The target is a cupin domain protein from Actinomycetes.

Target sequence: MTSLATPSRGSTEVSAWTVAMEPGAAGPLHAMDREQLWVPLSGAITVTTDDGTRRIGPGRAAILPAGENRRIATSGTAPAEVLVCMANGGRATVADTGEVRPLHWAG

Its site combines the N-terminal residues, a largely nonpolar patch around M21, W38 and I72, and a C-terminal stretch that includes R101, H104 and W105. The binder is a nanobody of 116 residues.

Starting sequence: EVKLVESGGGLVQPGGSLRLSCAASGSVSGLAEIGWYRQTPGKQRDLVADITSDGDTVYGDSVKGRFTISRDNTKNTVYLQMNSLKPEDTAVYYCYGLTPLLAVYWGQGTQVTVSS

The two are predicted to dock like this:
Amino acid sequence: MTSLATPSRGSTEVSAWTVAMEPGAAGPLHAMDREQLWVPLSGAITVTTDDGTRRIGPGRAAILPAGENRRIATSGTAPAEVLVCMANGGRATVADTGEVRPLHWAG
Amino acid sequence: EVKLVESGGGLVQPGGSLRLSCAASGSVSGLAEIGWYRQTPGKQRDLVADITSDGDTVYGDSVKGRFTISRDNTKNTVYLQMNSLKPEDTAVYYCYGLTPLLAVYWGQGTQVTVSS
């Protein structure tokens, strides 16, 4: 992971970072209290919600609304690199545990 | 895959100090945060201290001013310096790592006992 813009780096409203995702990488089902953009720079990701699974590759973006449960994973056998943007101070709620996790790297 | 191994726990008198270490191996560059939680029997794990990939630190309210988290990137090791220890600090201390996908990795834990 690489931070590009965060409160500790001088942003006041928006955080941005990149994620290097190995093949088979996945997170838990969760929701954010802030909207996020997930923008693949290389490779592709899947986003799974109650409405199904969609695949997003370079040249496209996933718009992930606040409050929507989703799971994010690397698509296929190639690694992905993804730019993520979010308003500062976002908190995740993990669906299966109810645990609330501030994203400390994004203020 | 990330592997976390704690060391440095033990028995100490009130007012004493301990330094915990967490050695991280595997896909360590993929972690957004590394830190410490602690747990007493029958209770949830509580945040003790956290350090982000940028070096920003966060502390639980009960340990602010007494505990210091630090990182040695050349050894992929995170340290927790615990000063002015109190009986209330008695717990199992777990190293944890958090990815930007919110995957969590836990160490096996190390016991810290503060006893008069």

All structures and binding effects here are computed, and would need experiments to confirm them. Numbering is sequential along each chain, with no antibody scheme. From here on, residues belong to the binder unless marked as the target's. Each design is built on the best so far, called the reference, and its substitutions carry forward only if it improves on that reference.

In CDR1, S27 grazes target E22. In CDR2, D54 hydrogen-bonds to target S3 and forms a salt bridge with target R9. How do S27D and D54S together change binding?

Prediction: They leave binding about as it is. D27 stays marginal, S54 only brushes target R9, and D56 loses its hydrogen bond to target S8. These polar links may add little because water competes for them.

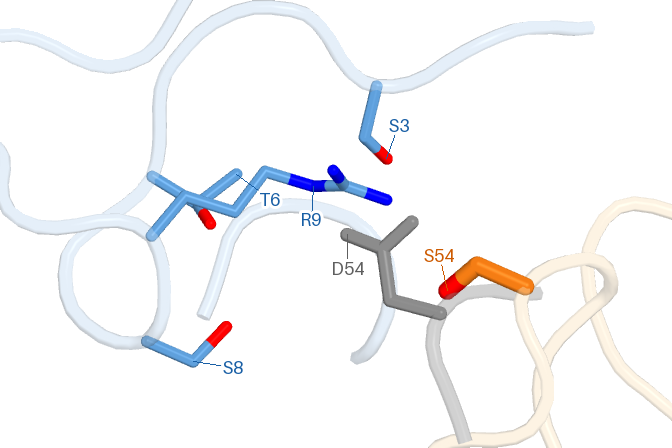
D54S beside target S3, T6, S8 and R9, with the old side chain gray, the new one orange and target residues blue. Here and below, any dashes link polar atoms that lie close in one sampled model; some don't hold up in repeat predictions, and the text doesn't count them.

S27 lies at the edge of target E22, and L31 has no lasting contact. Imagine a design with S27T and L31E: how would its affinity compare?

Prediction: Far lower affinity than the reference. No reliable bound arrangement emerges. A charge at position 31 might disturb the shape of CDR1, but the original contacts offer no explanation.

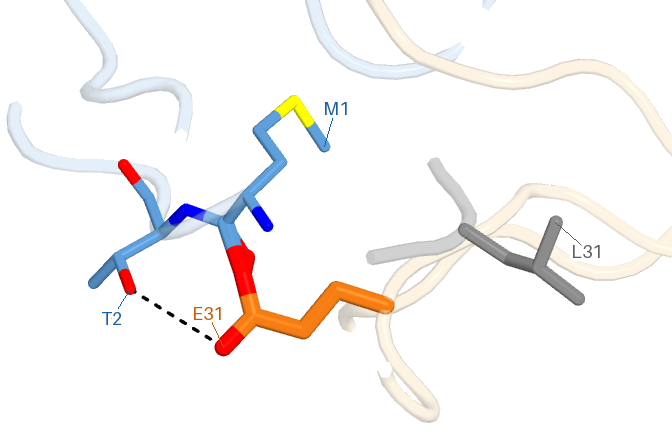
L31E with target M1 and T2.

S29 in CDR1 only brushes target M1. Does S29Y damage binding?

Prediction: It doesn't; binding holds steady. The tyrosine finds no consistent partner, so its ring apparently goes unused.

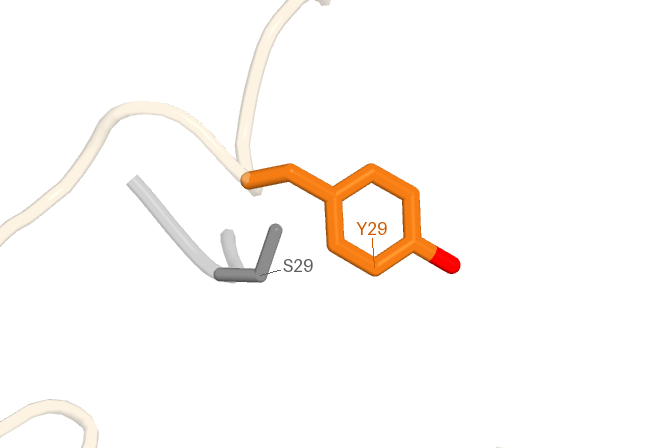
S29Y, with no target residue near enough to draw.

D56 in CDR2 hydrogen-bonds to target S8. How does D56G affect the bound state?

Prediction: The bound state is about as stable as before. Glycine gives up the contact, suggesting that this hydrogen bond is dispensable.

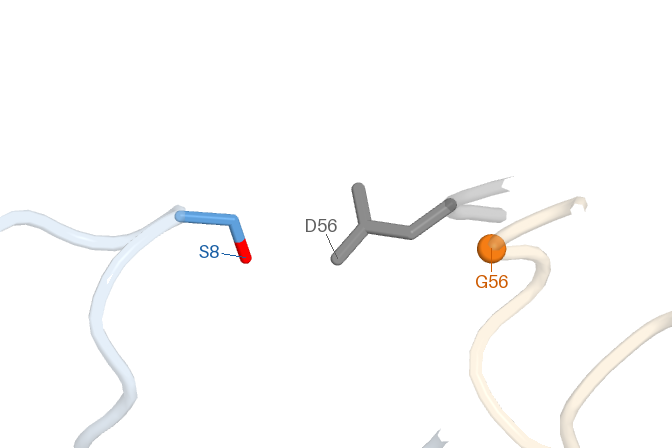
D56G beside target S8.

E33 in CDR1 hydrogen-bonds to both the backbone and side chain of target H104, and rests against target H104 and W105. What does E33A do to binding?

Prediction: It erodes binding. Alanine keeps none of these contacts. L102 gains a backbone hydrogen bond to target R101 and contact with target L103, apparently too little to replace the glutamate's hold.

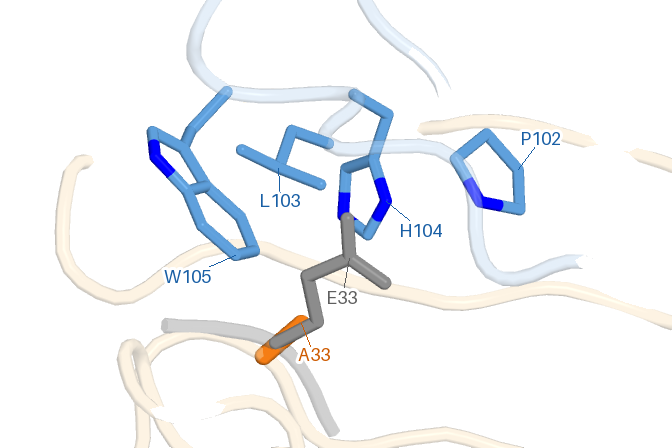
E33A with target P102, L103, H104 and W105.

S29 skims target M1, while E33 hydrogen-bonds to target H104. How would affinity compare with S29M and E33H?

Prediction: Lower affinity than the reference. M29 has no stable contact, and H33 lies against target H104 and W105 without the hydrogen bonds. Taken with E33A, this suggests that filling the space cannot replace the carboxylate, although S29M may contribute.

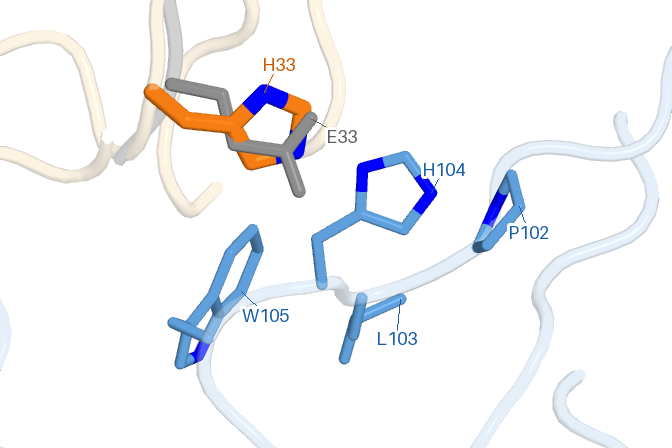
E33H with target P102, L103, H104 and W105.

A32 in CDR1 sits against target M1 and W105. Does A32G damage binding?

Prediction: It doesn't; binding improves, and A32G enters the reference. Glycine hardly meets those two residues, but D54 gains hydrogen bonds to target T6 and S8 and packing against target R9. Removing the methyl group, or freeing the backbone, may let neighbouring CDR2 settle closer.

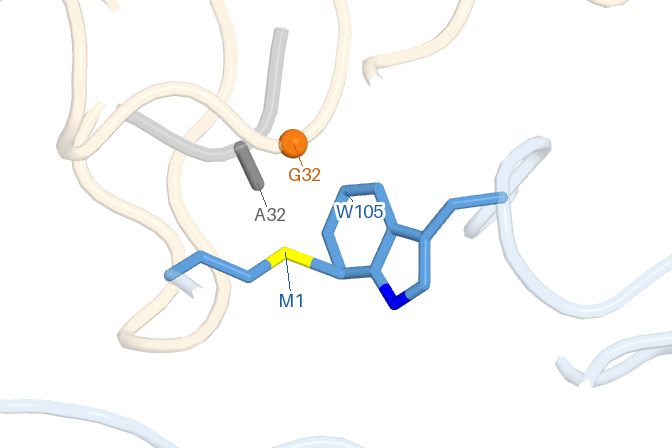
A32G beside target M1 and W105.

D54 now bonds with target T6, S8 and R9, while P100 in CDR3 nestles against target M1, W17, V19 and W105. What is the impact of D54L and P100H on the bound state?

Prediction: The bound state is strongly destabilised. L54 touches target T2 and S3, and H100 keeps the proline's partners except target W17. New polar links form elsewhere, but S29 loses a backbone hydrogen bond to target M1, D56 its bond to target S8, and L98 its packing against target R101. Histidine may suit this nonpolar spot less than compact, rigid proline, though neither substitution is tested alone.

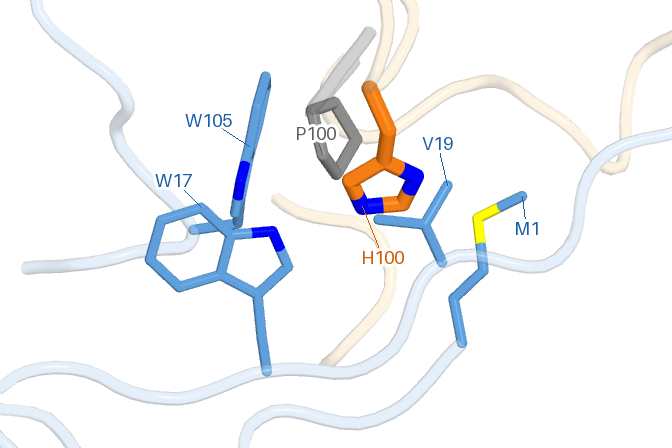
P100H among target M1, W17, V19 and W105.

L102 in CDR3 fits against target P28, H30 and A92, and its backbone hydrogen-bonds to target R101. How does L102W change binding?

Prediction: It erodes binding severely. The nanobody can no longer be placed with confidence, plausibly because tryptophan is too large for the space leucine occupies.

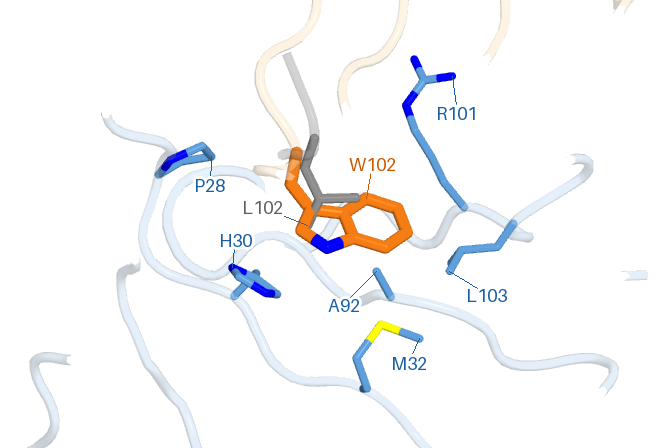
L102W with target P28, H30, M32, A92, R101 and L103.

Y96, at the base of CDR3, grazes target R101, and L102 meets target P28, H30 and A92. How would affinity compare with Y96L and L102Q?

Prediction: Lower affinity than the reference. L96 makes no lasting contact, while Q102 keeps the packing partners but lacks the backbone bond to target R101. Burying a polar amide may be costly, though the paired change leaves the cause open.

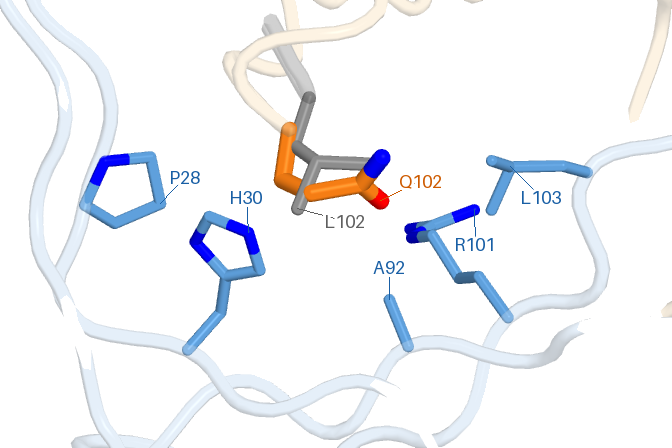
L102Q with target P28, H30, A92, R101 and L103.

G30 in CDR1 only brushes target M1, and L102 occupies its niche by target P28, H30 and A92. Do G30N and L102I damage binding?

Prediction: They don't; binding improves, and both join the reference. N30 skims target A20, while I102 contacts target H30, A92 and L103 without the backbone bond. Framework Y37 and Y96 gain hydrogen bonds to target R101, although D54 loses its bond to target S8. Isoleucine's different branching may reseat CDR3 while keeping it nonpolar, but the gain belongs to the pair.

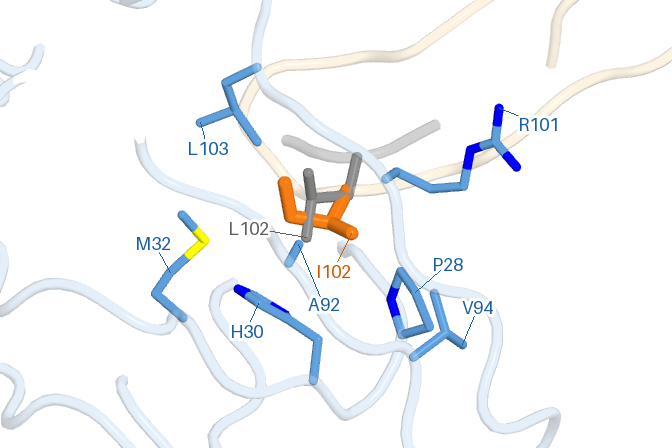
L102I with target P28, H30, M32, A92, V94, R101 and L103.

L98 in CDR3 leans on target R101 and W105. How does L98I affect the bound state?

Prediction: The bound state is essentially unaltered. Isoleucine keeps both partners, so either aliphatic shape seems to serve.

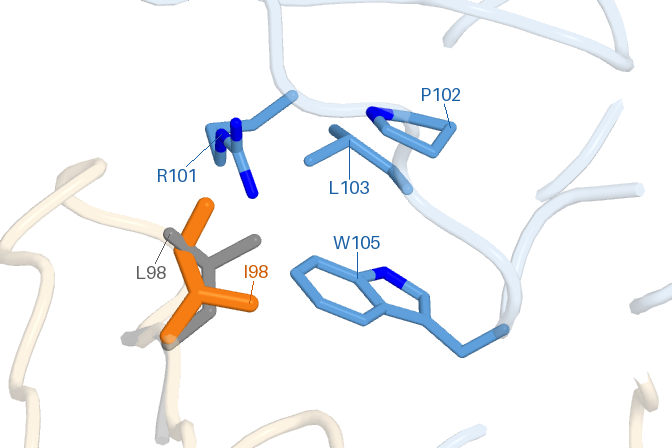
L98I beside target R101, P102, L103 and W105.

L101 in CDR3 covers target M21, A26, W38 and I72. What does L101F do to binding?

Prediction: It leaves binding much the same. The ring contacts target V19, M21, A25 and A26, apparently trading one nonpolar surface for another. Elsewhere, S27 gains a hydrogen bond to target E22 while Y96 loses one to target R101.

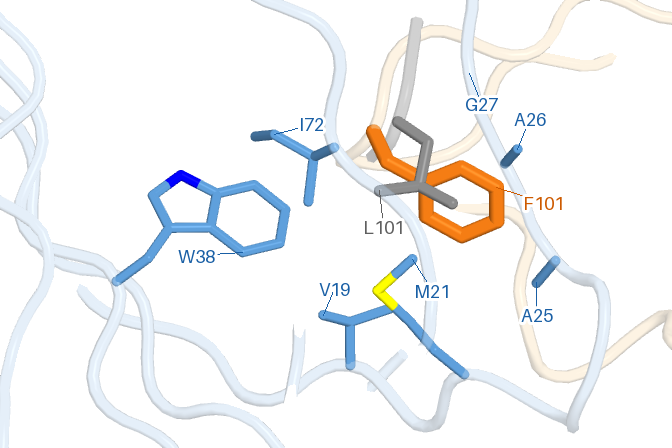
L101F with target V19, M21, A25, A26, G27, W38 and I72.

D50 in CDR2 touches and hydrogen-bonds to target H104, and L98 lies against target R101 and W105. Imagine D50E together with L98K: how would affinity compare?

Prediction: Far lower affinity than the reference, with no dependable model of the complex. Lysine would bring a positive charge near target R101, and the longer glutamate might crowd target H104. Either could be responsible.

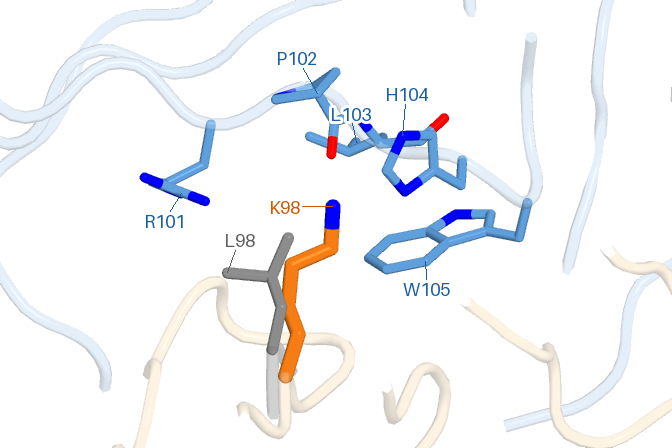
L98K, laid onto the earlier design's pose, with target R101, P102, L103, H104 and W105.

L101 contacts target M21, A26, W38 and I72, while V104, also in CDR3, grazes target V94, E99 and R101. Do L101I and V104E damage binding?

Prediction: They don't; binding is stable. I101 keeps the patch and adds target A25 and G27. E104 forms a salt bridge with target R101 but sits near the like charge of target E99, and Y37 and Y96 lose their hydrogen bonds to that arginine. Gains and losses may cancel.

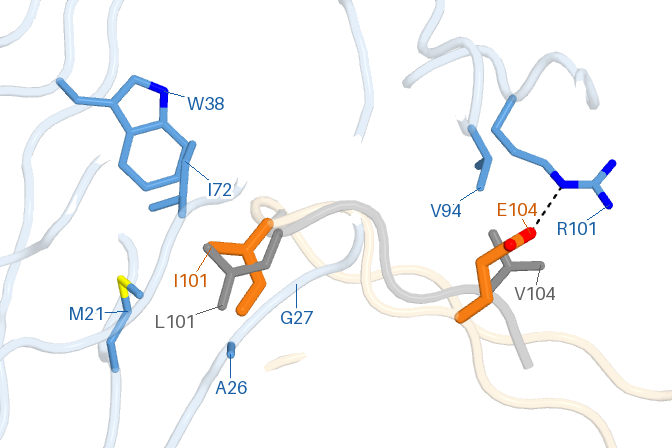
L101I and V104E with target M21, A26, G27, W38, I72, V94 and R101.

S27 lightly touches target E22, as G32 does target M1 and W105. What is the impact of S27K and G32M on the bound state?

Prediction: The bound state is greatly destabilised. K27 finds no regular partner. M32 reaches target M1, W17 and W105, but P100 loses contact with target W105, and hydrogen bonds vanish from S29 to target M1 and from Y96 to target R101. Given the A32G result, bulk at position 32 is the likelier cause.

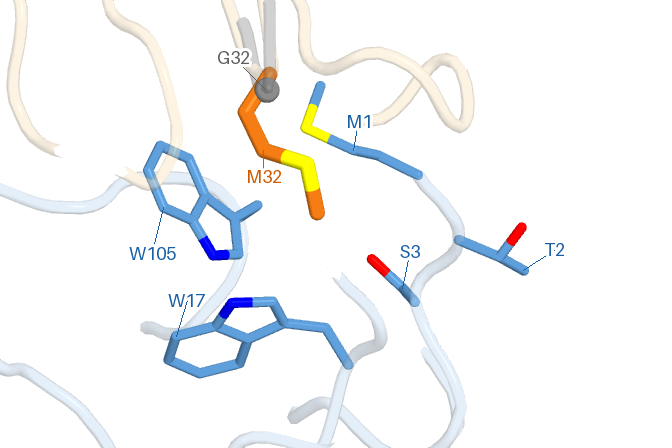
G32M among target M1, T2, S3, W17 and W105.

G32 skims target M1 and W105, and L98 rests on target R101 and W105. How do G32D and L98A change binding?

Prediction: They erode binding sharply, leaving the nanobody's placement uncertain. Aspartate adds size and charge where glycine is favoured, and alanine removes nonpolar surface, so both may spoil the fit around target W105.

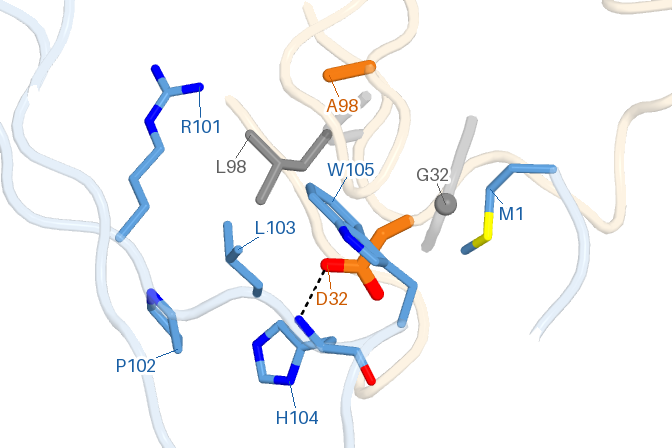
L98A and G32D with target M1, R101, P102, L103, H104 and W105.

Y96 lies along target R101 and hydrogen-bonds to it. How would affinity compare with Y96D alone?

Prediction: Comparable affinity, roughly unchanged. Aspartate forms a salt bridge with the same arginine, which seems to make up for the tyrosine's contacts.

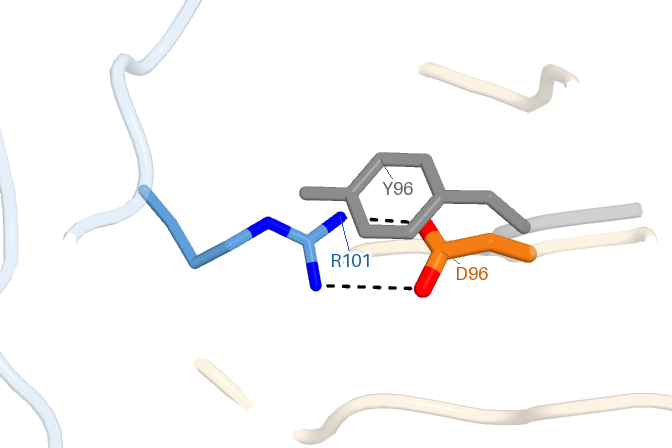
Y96D beside target R101.

In the current reference, D54 hydrogen-bonds to target S3 and pairs with the charge of target R9, while Y96 engages target R101. Do D54Q and Y96L damage binding?

Prediction: They don't; binding improves, and both are kept. Q54 lies against target T2 and S3, hydrogen-bonding to the serine's backbone and side chain, and L96 retains packing against target R101. S29 exchanges its bond to target M1 for one to target E22, while D56 loses its bond to target S8 and P100 its contact with target W105. Glutamine can both donate and accept hydrogen bonds, which may suit the target's N-terminal strand, but its contribution is not isolated.

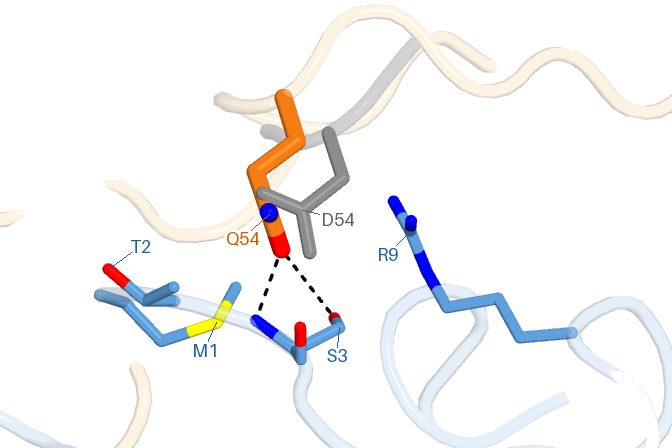
D54Q with target M1, T2, S3 and R9.

This design is the best overall. It carries G30N, A32G, D54Q, Y96L and L102I, has a confidently modelled interface, and is predicted to bind far better than the starting nanobody.

Final sequence: EVKLVESGGGLVQPGGSLRLSCAASGSVSNLGEIGWYRQTPGKQRDLVADITSQGDTVYGDSVKGRFTISRDNTKNTVYLQMNSLKPEDTAVYYCLGLTPLIAVYWGQGTQVTVSS

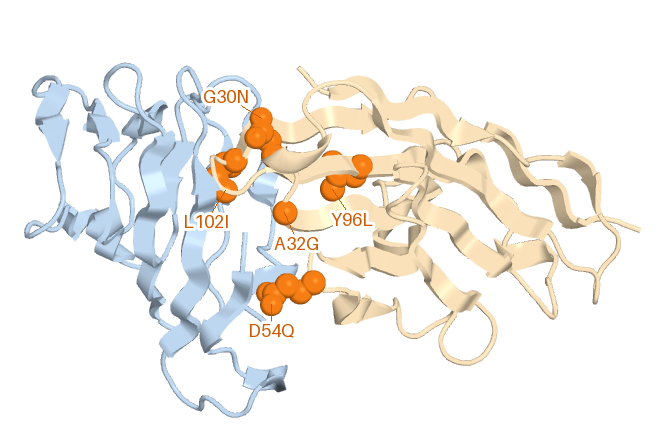
The whole final complex, with the target pale blue, the binder pale orange and side chains that differ from the start as orange spheres.

What does this target want from a binder? The predictions favour a polar hold on target H104 alongside a nonpolar CDR3. Glutamate at 33 supplies hydrogen bonds that alanine and histidine do not, with D50, T52 and V58 also surrounding that target histidine. In CDR3, P100 meets target M1 and V19, leucine or isoleucine suits 98 and 102, and 101 accepts either of these or phenylalanine.

Glycine is favoured at 32. Isoleucine at 102 is favoured together with N30, and glutamine at 54 together with L96. The side chains at 29 and 56 appear less demanding, and position 96 can meet target R101 through either packing or charge.

The predictions argue most directly against removing the carboxylate at 33 or placing tryptophan at 102. Paired substitutions also caution, less conclusively, against bulk or charge at 32, lysine or alanine at 98, histidine at 100, glutamine at 102, and glutamate at 31 or 50.